Biochemist: This site on a HalOD1 output domain-containing protein from Halostella mixes hydrophobic side chains with polar loops and strands. How does an antibody Fv cover the former while satisfying the latter's hydrogen bonds?

The target is MNCLQSPNETADGDDLVVRIAERVAEADGVDPMALPPLAEVLDADLLERLLDSADTSVSVGFEYHGHTVVVCGEGEIQLK

The starting design, numbered sequentially along each chain, is VH: EVQLVQSGAEVKKPGASVKVSCKASGYDIIGLFMYWVRQAPGQGLEWIGEILGSSGKTNFNEKFKSRATLTVDTSTSTAYLELSSLRSEDTAVYYCARDVDLDYWGQGTLVTVSS VL: DIQMTQSPSSLSASVGDRVTITCKASQNVGSYLAWFQQKPGKAPKGLIRSASTLQSGVPSRFSGSGSGTDFTLTISSLQPEDFATYYCQQDYNNVLTFGQGTKVEIK

Here is the predicted structure of the unmutated complex.
């Protein structure tokens, strides 16, 4: 899916790591606390790109707990 | 600068296979999708599939799923499309395009299938 | 599959004209709609993503609107370099489909 602009609730309200875990946990019907931390799943360079991606026009894609996750530059999270 | 440079034109007979390369430069291929799209002469655009550089995970147009193979070699930053059991209707320009938004495109590779 | 139908298939226009191209999806695609420009012998170039967001480097005379099933690409004042074929594209359900294209020609 191509990326959508995500509306923010607040200027400082985004916690991308938490939102990714919540999105995947919802898809699997599990508690987000049951998922491995992203830092244990992604290589360091990809994790750095993900955390620094707040103002990029490209996505970051990775596998997490059996899902293909795409995080858009504007912060939309997609499960492909 | 981001560039996608594709391999040169191919002429094939029906029943053969073709392997098209797409070398990426100016960005890290890991973490981004590479899409493959083709265009028959005088026709529109047709999606073939995509591959994620980090995992090798693929998704295909069902029309091509039995005949198309997508791979990525991260050590050379090169994506590949292989299409087998070629038919005359597979004659087209084949493009690679980067990311879910298809923001950068290769120059295209003409594959001609004729007897 | 979600079918994308563009209108018109071709049009003739003069430099300075306002040009409008429509794209209709057979199902609701939300805002997962992109527009591409292609000149003869060249690869397509992205113009619009997410129905209305201009891609980097695209002139502000291009704009996109719509959501759901009905989408529009507008060129507010056609320039000589805008004579090309335009494609809409959706990927709402991880299956990409393109419209059949709209050729914009010199009148």
């Amino acid at each position: 899916m191509n990326c959508l602009q995500s509306p923010n609730e607040t200027a400082d309200g985004d916690d991308l790591v938490v939102r990714i875990a919540e999105r995947v946990a919802e898809a699997d019907g599990v508690d987000p606390m049951a998922l491995p931390p992203l830092a244990e799943v992604l290589d360091a360079d990809l994790l750095e790109r993900l955390l620094d991606s707040a103002d990029t026009s490209v996505s970051v894609g990775f596998e997490y707990h059996g899902h293909t996750v795409v995080v858009c530059g504007e912060g939309e999270i997609q499960l492909k | 600068e981001v560039q996608l440079v594709q391999s040169g034109a191919e002429v094939k007979k029906p029943g053969a296979s073709v392997k098209v390369s797409c070398k990426a430069s100016g960005y890290d291929i890991i973490g981004l999708f590479m899409y493959w799209v083709r265009q028959a002469p005088g026709q529109g655009l047709e999606w073939i599939g995509e591959i994620l550089g980090s995992s090798g995970k693929t998704n295909f147009n069902e029309k091509f799923k039995s005949r198309a193979t997508l791979t990525v070699d991260t050590s050379t930053s090169t994506a590949y499309l292989e299409l087998s059991s070629l038919r005359s209707e597979d004659t087209a320009v084949y493009y690679c395009a980067r990311d879910v938004d298809l923001d950068y495109w290769g120059q295209g590779t003409l594959v001609t299938v004729s007897s | 599959d979600i079918q994308m139908t563009q209108s018109p298939s071709s049009l003739s226009a003069s430099v300075g004209d306002r040009v409008t191209i429509t794209c209709k999806a057979s199902q609701n695609v939300g805002s997962y709609l992109a527009w591409f420009q292609q000149k003869p012998g060249k690869a397509p170039k992205g113009l619009i993503r997410s129905a209305s967001t201009l891609q980097s480097g695209v002139p502000s005379r291009f704009s996109g609107s719509g959501s759901g099933t009905d989408f529009t690409l507008t060129i507010s004042s056609l320039q000589p370099e805008d004579f090309a074929t335009y494609y809409c594209q959706q990927d709402y359900n991880n299956v990409l489909t393109f419209g059949q294209g709209t050729k914009v020609e010199i009148k």

Structural biologist: The structures and outcomes here are all computed, with no binding measured. Initially, VH meets the target's strand around Ser59 and Gly61, while VL covers the target's N-terminus.

Biochemist: Take asparagine in place of VH Asp103, which grazes target Val58. Does it gain or lose affinity?

Structural biologist: It loses a great deal, as predicted. Asn103 finds no steady partner, and VH Asp99 and Asp101 lose hydrogen bonds to the target backbone. The contacts don't explain why this small change spreads.

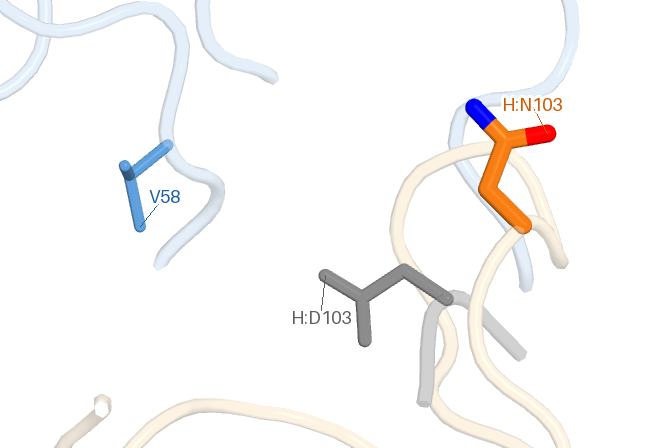
Asparagine in place of VH Asp103 near target Val58, with old side chains gray, new ones orange and target residues blue. These views use one predicted model apiece and draw its polar contacts as dashes; the text counts only contacts that most of the models share.

Biochemist: Would I regret ordering serine in place of VH Gly31 with arginine in place of VH Leu52? The glycine's backbone bonds to target Gly61, and the leucine rests on target Gly61 and Phe62.

Structural biologist: Probably; predicted binding is much worse. No reliable pose emerges. A long, charged arginine may fit the leucine's spot poorly, but either substitution could be responsible.

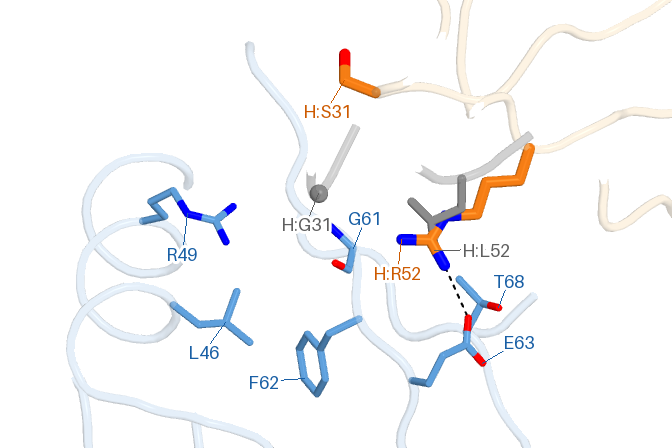
VH Ser31 and Arg52, with target Arg49, Gly61 and Phe62.

Biochemist: With tyrosine in place of VH Phe33, which touches target Val70 and Lys80, and alanine in place of VH Leu52, is the binder stronger or weaker?

Structural biologist: Far weaker in the model, again without a dependable pose. Alanine removes hydrophobic surface and tyrosine adds a hydroxyl needing a partner; either might matter.

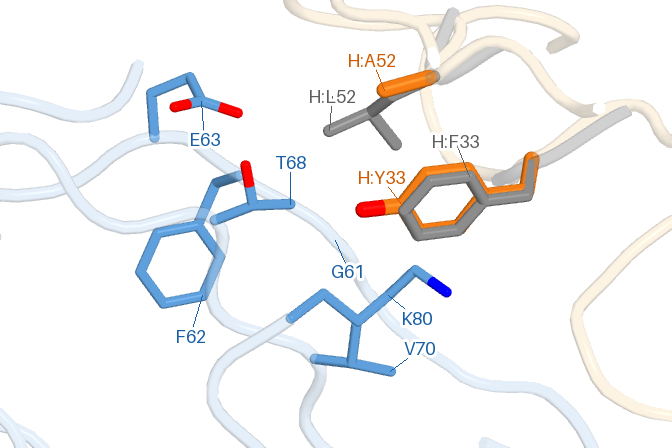
VH Tyr33 and Ala52 overlaid on the earlier pose, with target Phe62, Val70 and Lys80.

Biochemist: Is binding preserved, improved or reduced by tryptophan in place of VH Gly31 and glycine in place of VL Ser50? That serine touches target Leu4 and bonds to the target Cys3 backbone.

Structural biologist: Predicted binding improves, making this the best design so far. Trp31 keeps the backbone bond and lies against target Leu46 and Arg49, while Gly50 bonds through its backbone to target Asn2. Burying the indole plausibly offsets a lost salt bridge from VH Asp28 to target Arg49, though the substitutions share the credit.

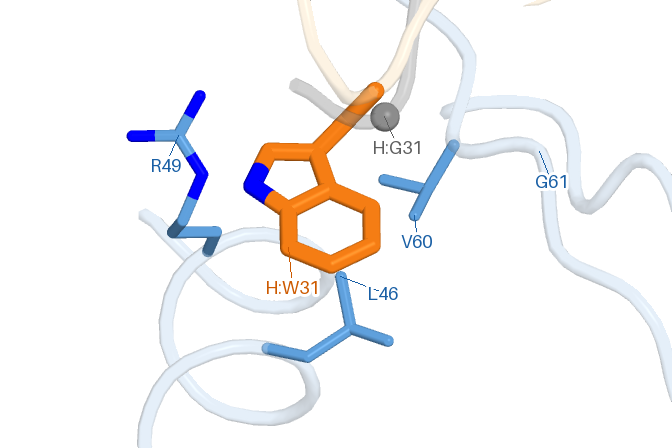
Tryptophan in place of VH Gly31, with target Leu46, Arg49 and Gly61.

Biochemist: Building on that, does asparagine in place of VH Asp99, which bonds to target Ser59's side chain and backbone, gain or lose affinity?

Structural biologist: Neither; computed affinity is about the same, so Asp99 stays. Asparagine keeps only the side-chain bond, suggesting that the charge is dispensable here.

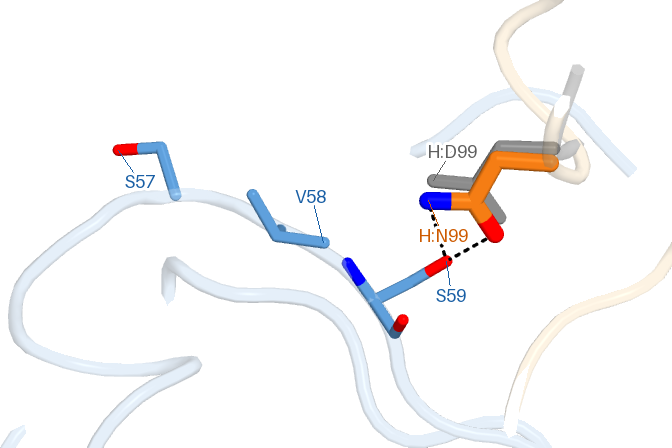
VH Asn99, with target Ser57, Val58 and Ser59.

Biochemist: Would I regret asparagine in place of VH Lys57 with threonine in place of VL Asp91? The lysine brushes target Glu63 and Thr68; the aspartate touches target Met1 and bonds twice to target Asn2.

Structural biologist: Probably; modelled binding falls sharply. Asn57 bonds to Glu63, but Thr91 merely touches Asn2. Losing the aspartate's hydrogen bonds is one likely cost.

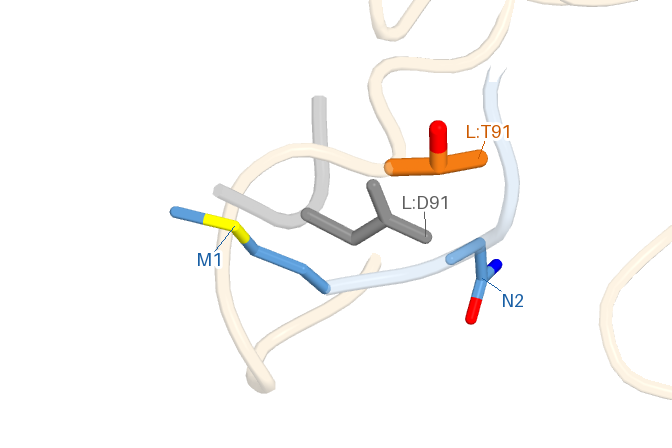
VL Thr91, with target Met1 and Asn2.

Biochemist: Is phenylalanine in place of VH Val100, which sits against target Met1 and Val70, stronger or weaker?

Structural biologist: Much weaker, by prediction. The ring also reaches target Cys3 and Lys80, but VH Asp101 loses its bond to Cys3 and VH Phe33 leaves Val70. The extra bulk seems to displace its neighbours.

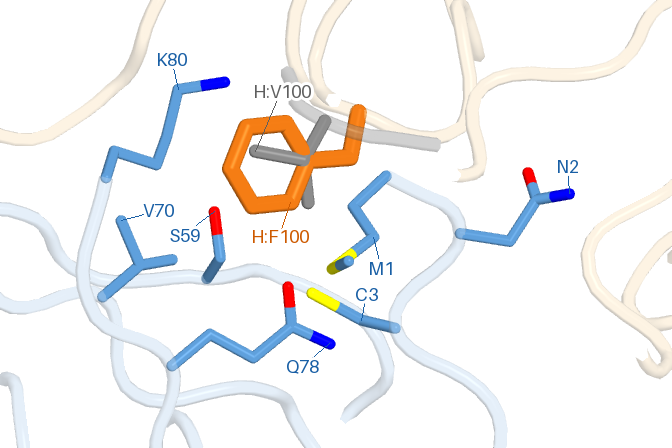
VH Phe100, with target Met1, Cys3, Val70 and Lys80.

Biochemist: What happens to binding with histidine in place of VH Leu32, which touches target Val58, and aspartate in place of VL Gly30, which has no steady contact?

Structural biologist: It is predicted to improve, and both are carried forward. His32 bonds to the target Ser59 backbone, while VH Asp99 loses its bond there, and VH Trp31 reaches target Phe62. A polar ring may suit that exposed backbone. Asp30 still has no steady partner, so its share is unknown.

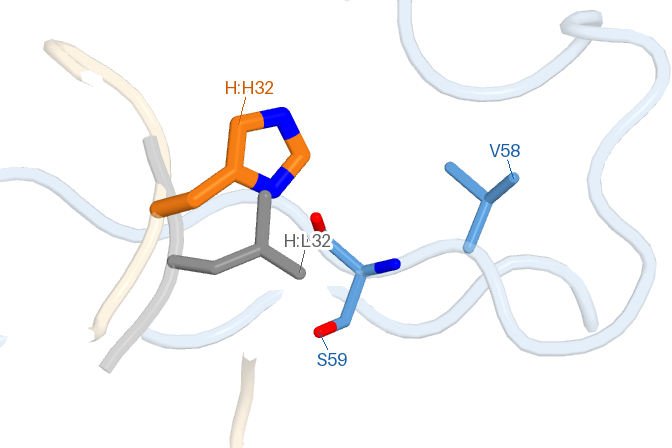
VH His32, with target Val58 and Ser59.

Biochemist: On this background, does asparagine in place of VH Asp103, now grazing target Ser57, gain or lose affinity?

Structural biologist: It gains predicted affinity and joins the best design so far. Asn103 bonds to both backbone and side chain of Ser57, and VH Asp99 regains its backbone bond to target Ser59. The amide can donate hydrogen bonds as well as accept them. Since it hurt the starting design, the intervening substitutions presumably position it differently.

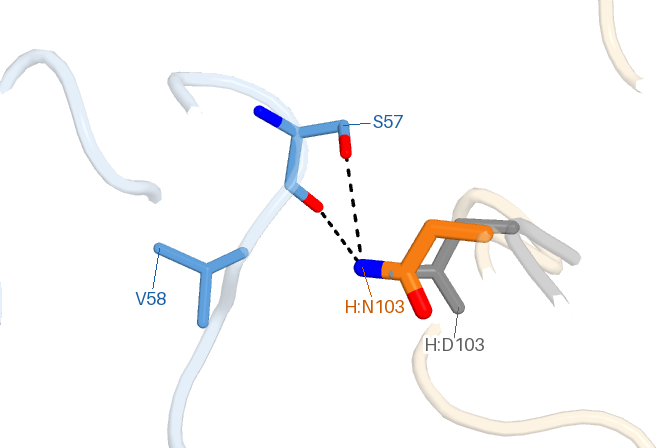
VH Asn103, with target Ser57 and Val58.

Biochemist: Would I regret leucine in place of VH Arg98 with tyrosine in place of VL Thr53? The originals only skim target Val58 and Gln5, respectively.

Structural biologist: Probably; expected binding is far worse. Leu98 contacts Val58, and Tyr53 meets target Leu4 and Ser6. But VH Trp31 leaves target Leu42 and Val60, and VH Asn103 loses a bond, so the added packing may disturb more valuable contacts.

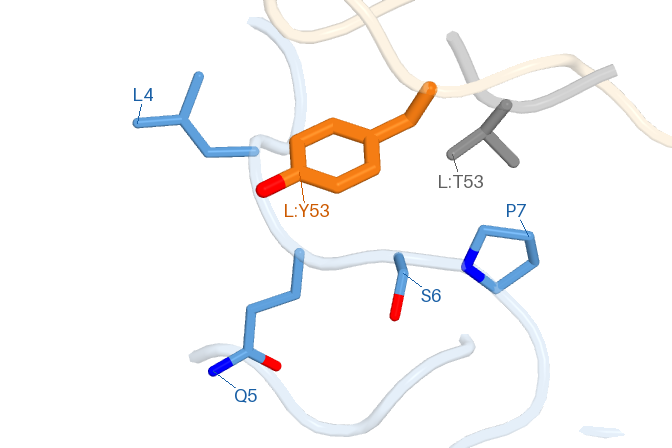
VL Tyr53, with target Leu4, Gln5 and Ser6.

Biochemist: Consider histidine in place of VH Lys57 and isoleucine in place of VL Arg49. The lysine now pairs with target Glu63 and bonds to target Thr68; the framework arginine pairs with target Glu74 and bonds to target Cys3 and Thr56. Stronger or weaker?

Structural biologist: Considerably weaker in the prediction. His57 just touches Thr68, and Ile49 touches target Gln5. Two salt bridges to an acidic target disappear together, which probably explains it.

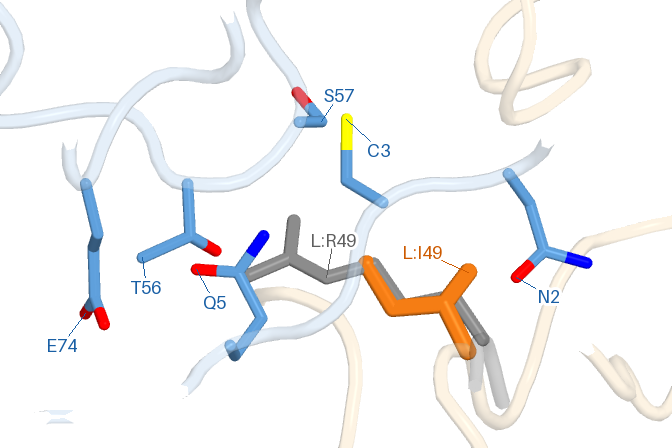
VL Ile49, with target Cys3, Gln5, Thr56 and Glu74.

Biochemist: How does binding fare with valine in place of VH Trp31 and methionine in place of VL Asp91? The tryptophan covers target Leu42, Leu46, Val60 and Phe62, and the aspartate bonds to target Asn2.

Structural biologist: It is greatly reduced in the model. Of those four, Val31 keeps only Val60, adding target Arg49 and Leu50. Met91 touches Asn2 without bonding. Both a less covered hydrophobic patch and missing hydrogen bonds could contribute.

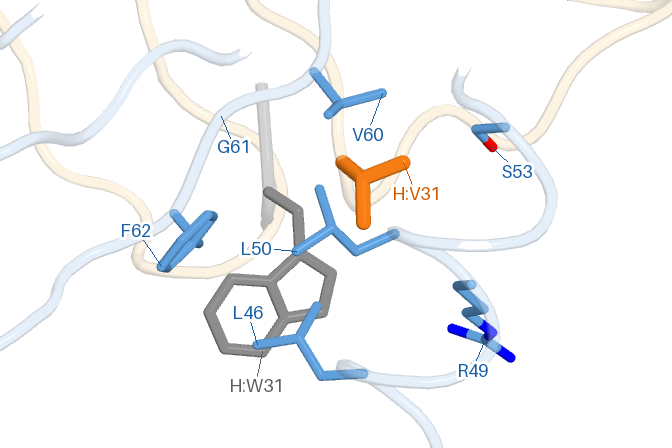
VH Val31, with target Leu46, Arg49, Leu50, Val60 and Phe62.

Biochemist: Does affinity rise or fall with glutamate in place of VH Asp99 and threonine in place of VH Asp101? They bond to the backbones of target Ser59 and Cys3, respectively.

Structural biologist: Computed affinity falls steeply. Glu99 still bonds to Ser59, while Thr101 switches to the backbones of target Met1 and Ser57. CDR-H3 may be rearranging unfavorably, but these contacts don't account for so large a drop.

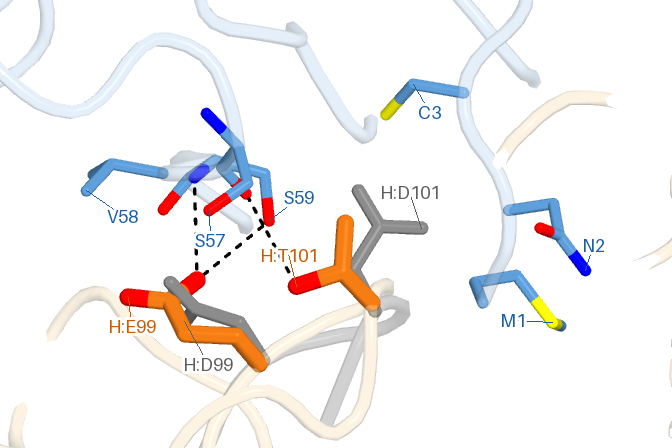
VH Glu99 and Thr101, with target Met1, Cys3, Ser57 and Ser59.

Biochemist: Would I regret aspartate in place of VH Asn103 and serine in place of VL Gly50? These restore starting residues where the current ones bond to target Ser57 and Asn2.

Structural biologist: Probably; predicted binding is much poorer. Ser50 recovers its contacts with target Cys3 and Leu4, but Asp103 hardly reaches Ser57, and VH Asp99 lets go of target Ser59. That fits the amide's earlier benefit, leaving the serine's role unresolved.

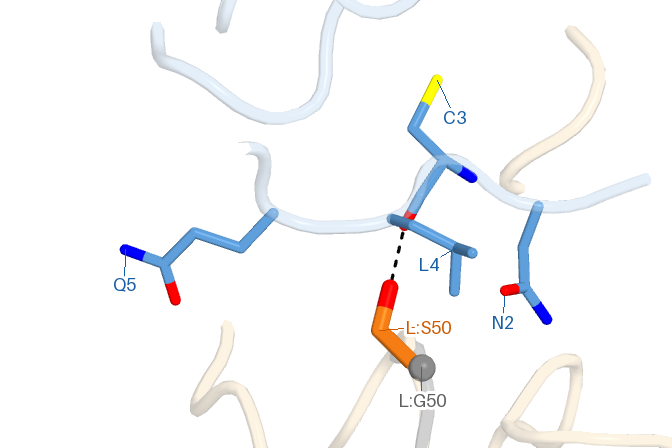
VL Ser50, with target Asn2, Cys3 and Leu4.

Biochemist: Take asparagine in place of VH Tyr104, which brushes target Asp55, and proline in place of VL Asp91, the partner of target Asn2. Stronger or weaker?

Structural biologist: Far weaker, as modelled. Asn104 has no steady contact, and Pro91 touches target Met1, Asn2 and Leu4 without hydrogen bonds. Every replacement of Asp91 loses those bonds, suggesting they matter, although each comes with another substitution.

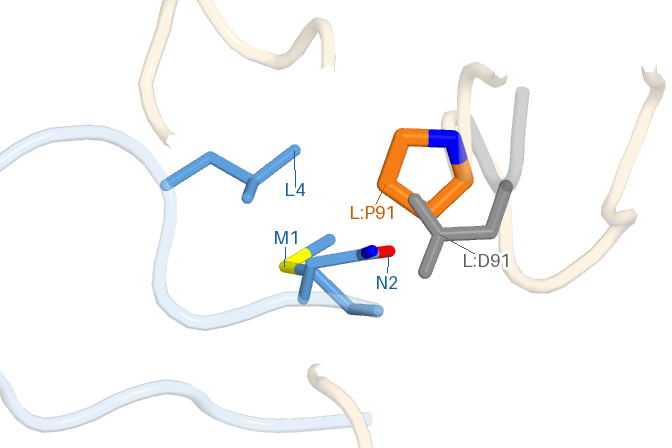
VL Pro91, with target Met1, Asn2 and Leu4.

Biochemist: Is binding preserved, improved or reduced by alanine in place of VH Leu52 and serine in place of VL Gly50? The leucine still covers target Gly61 and Phe62, and the glycine bonds to target Asn2.

Structural biologist: Sharply reduced in the prediction. No trustworthy pose remains, as with every candidate lacking Leu52. That points to its packing, though it is never replaced alone.

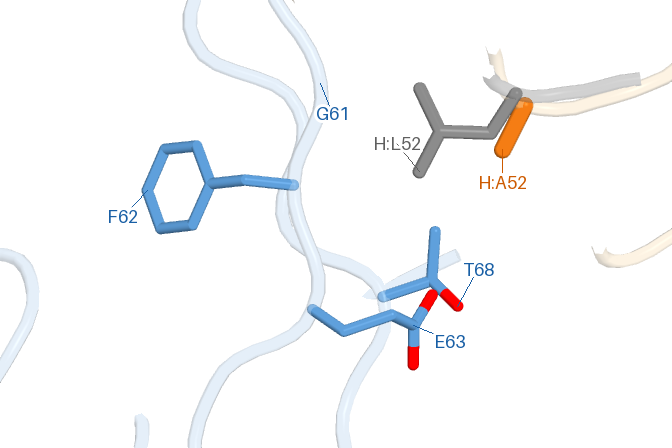
VH Ala52 overlaid on the earlier pose, with target Gly61, Phe62 and Glu63.

Biochemist: Which design comes out best overall?

Structural biologist: The one with VH Trp31, His32 and Asn103 and VL Asp30 and Gly50. It has a confident modelled interface and is predicted to bind far better than the start.

Its sequence is VH: EVQLVQSGAEVKKPGASVKVSCKASGYDIIWHFMYWVRQAPGQGLEWIGEILGSSGKTNFNEKFKSRATLTVDTSTSTAYLELSSLRSEDTAVYYCARDVDLNYWGQGTLVTVSS VL: DIQMTQSPSSLSASVGDRVTITCKASQNVDSYLAWFQQKPGKAPKGLIRGASTLQSGVPSRFSGSGSGTDFTLTISSLQPEDFATYYCQQDYNNVLTFGQGTKVEIK

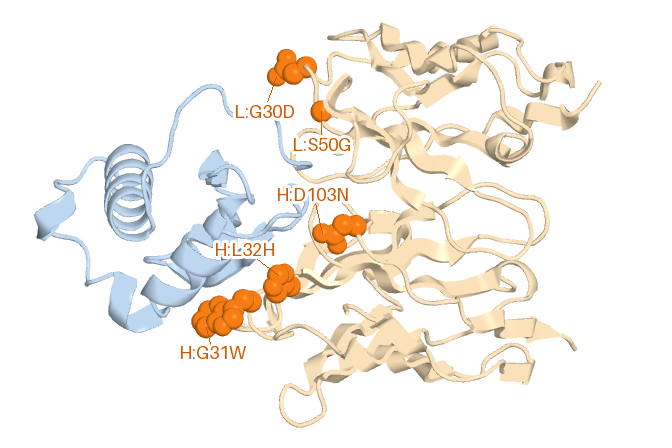
The final complex, with the target pale blue, the binder pale orange and side chains differing from the start as orange spheres.

Biochemist: What does this target want from a binder?

Structural biologist: The predictions favor a large aromatic at VH 31 over the target's Leu42, Leu46, Val60 and Phe62, with leucine at VH 52 and compact valine at VH 100. They favor hydrogen-bonding side chains along target Ser57 and Ser59: VH His32, aspartate or asparagine at VH 99 and, in this setting, VH Asn103. VH Asp101 and VL Asp91 hold the target's N-terminus, beside VL Gly50, while VH Lys57 and VL Arg49 complement target Glu63 and Glu74.

They disfavor bulk at VH 100 and, less certainly because the substitutions come in pairs, replacing VH Leu52 or trading salt bridges and hydrogen bonds for packing alone.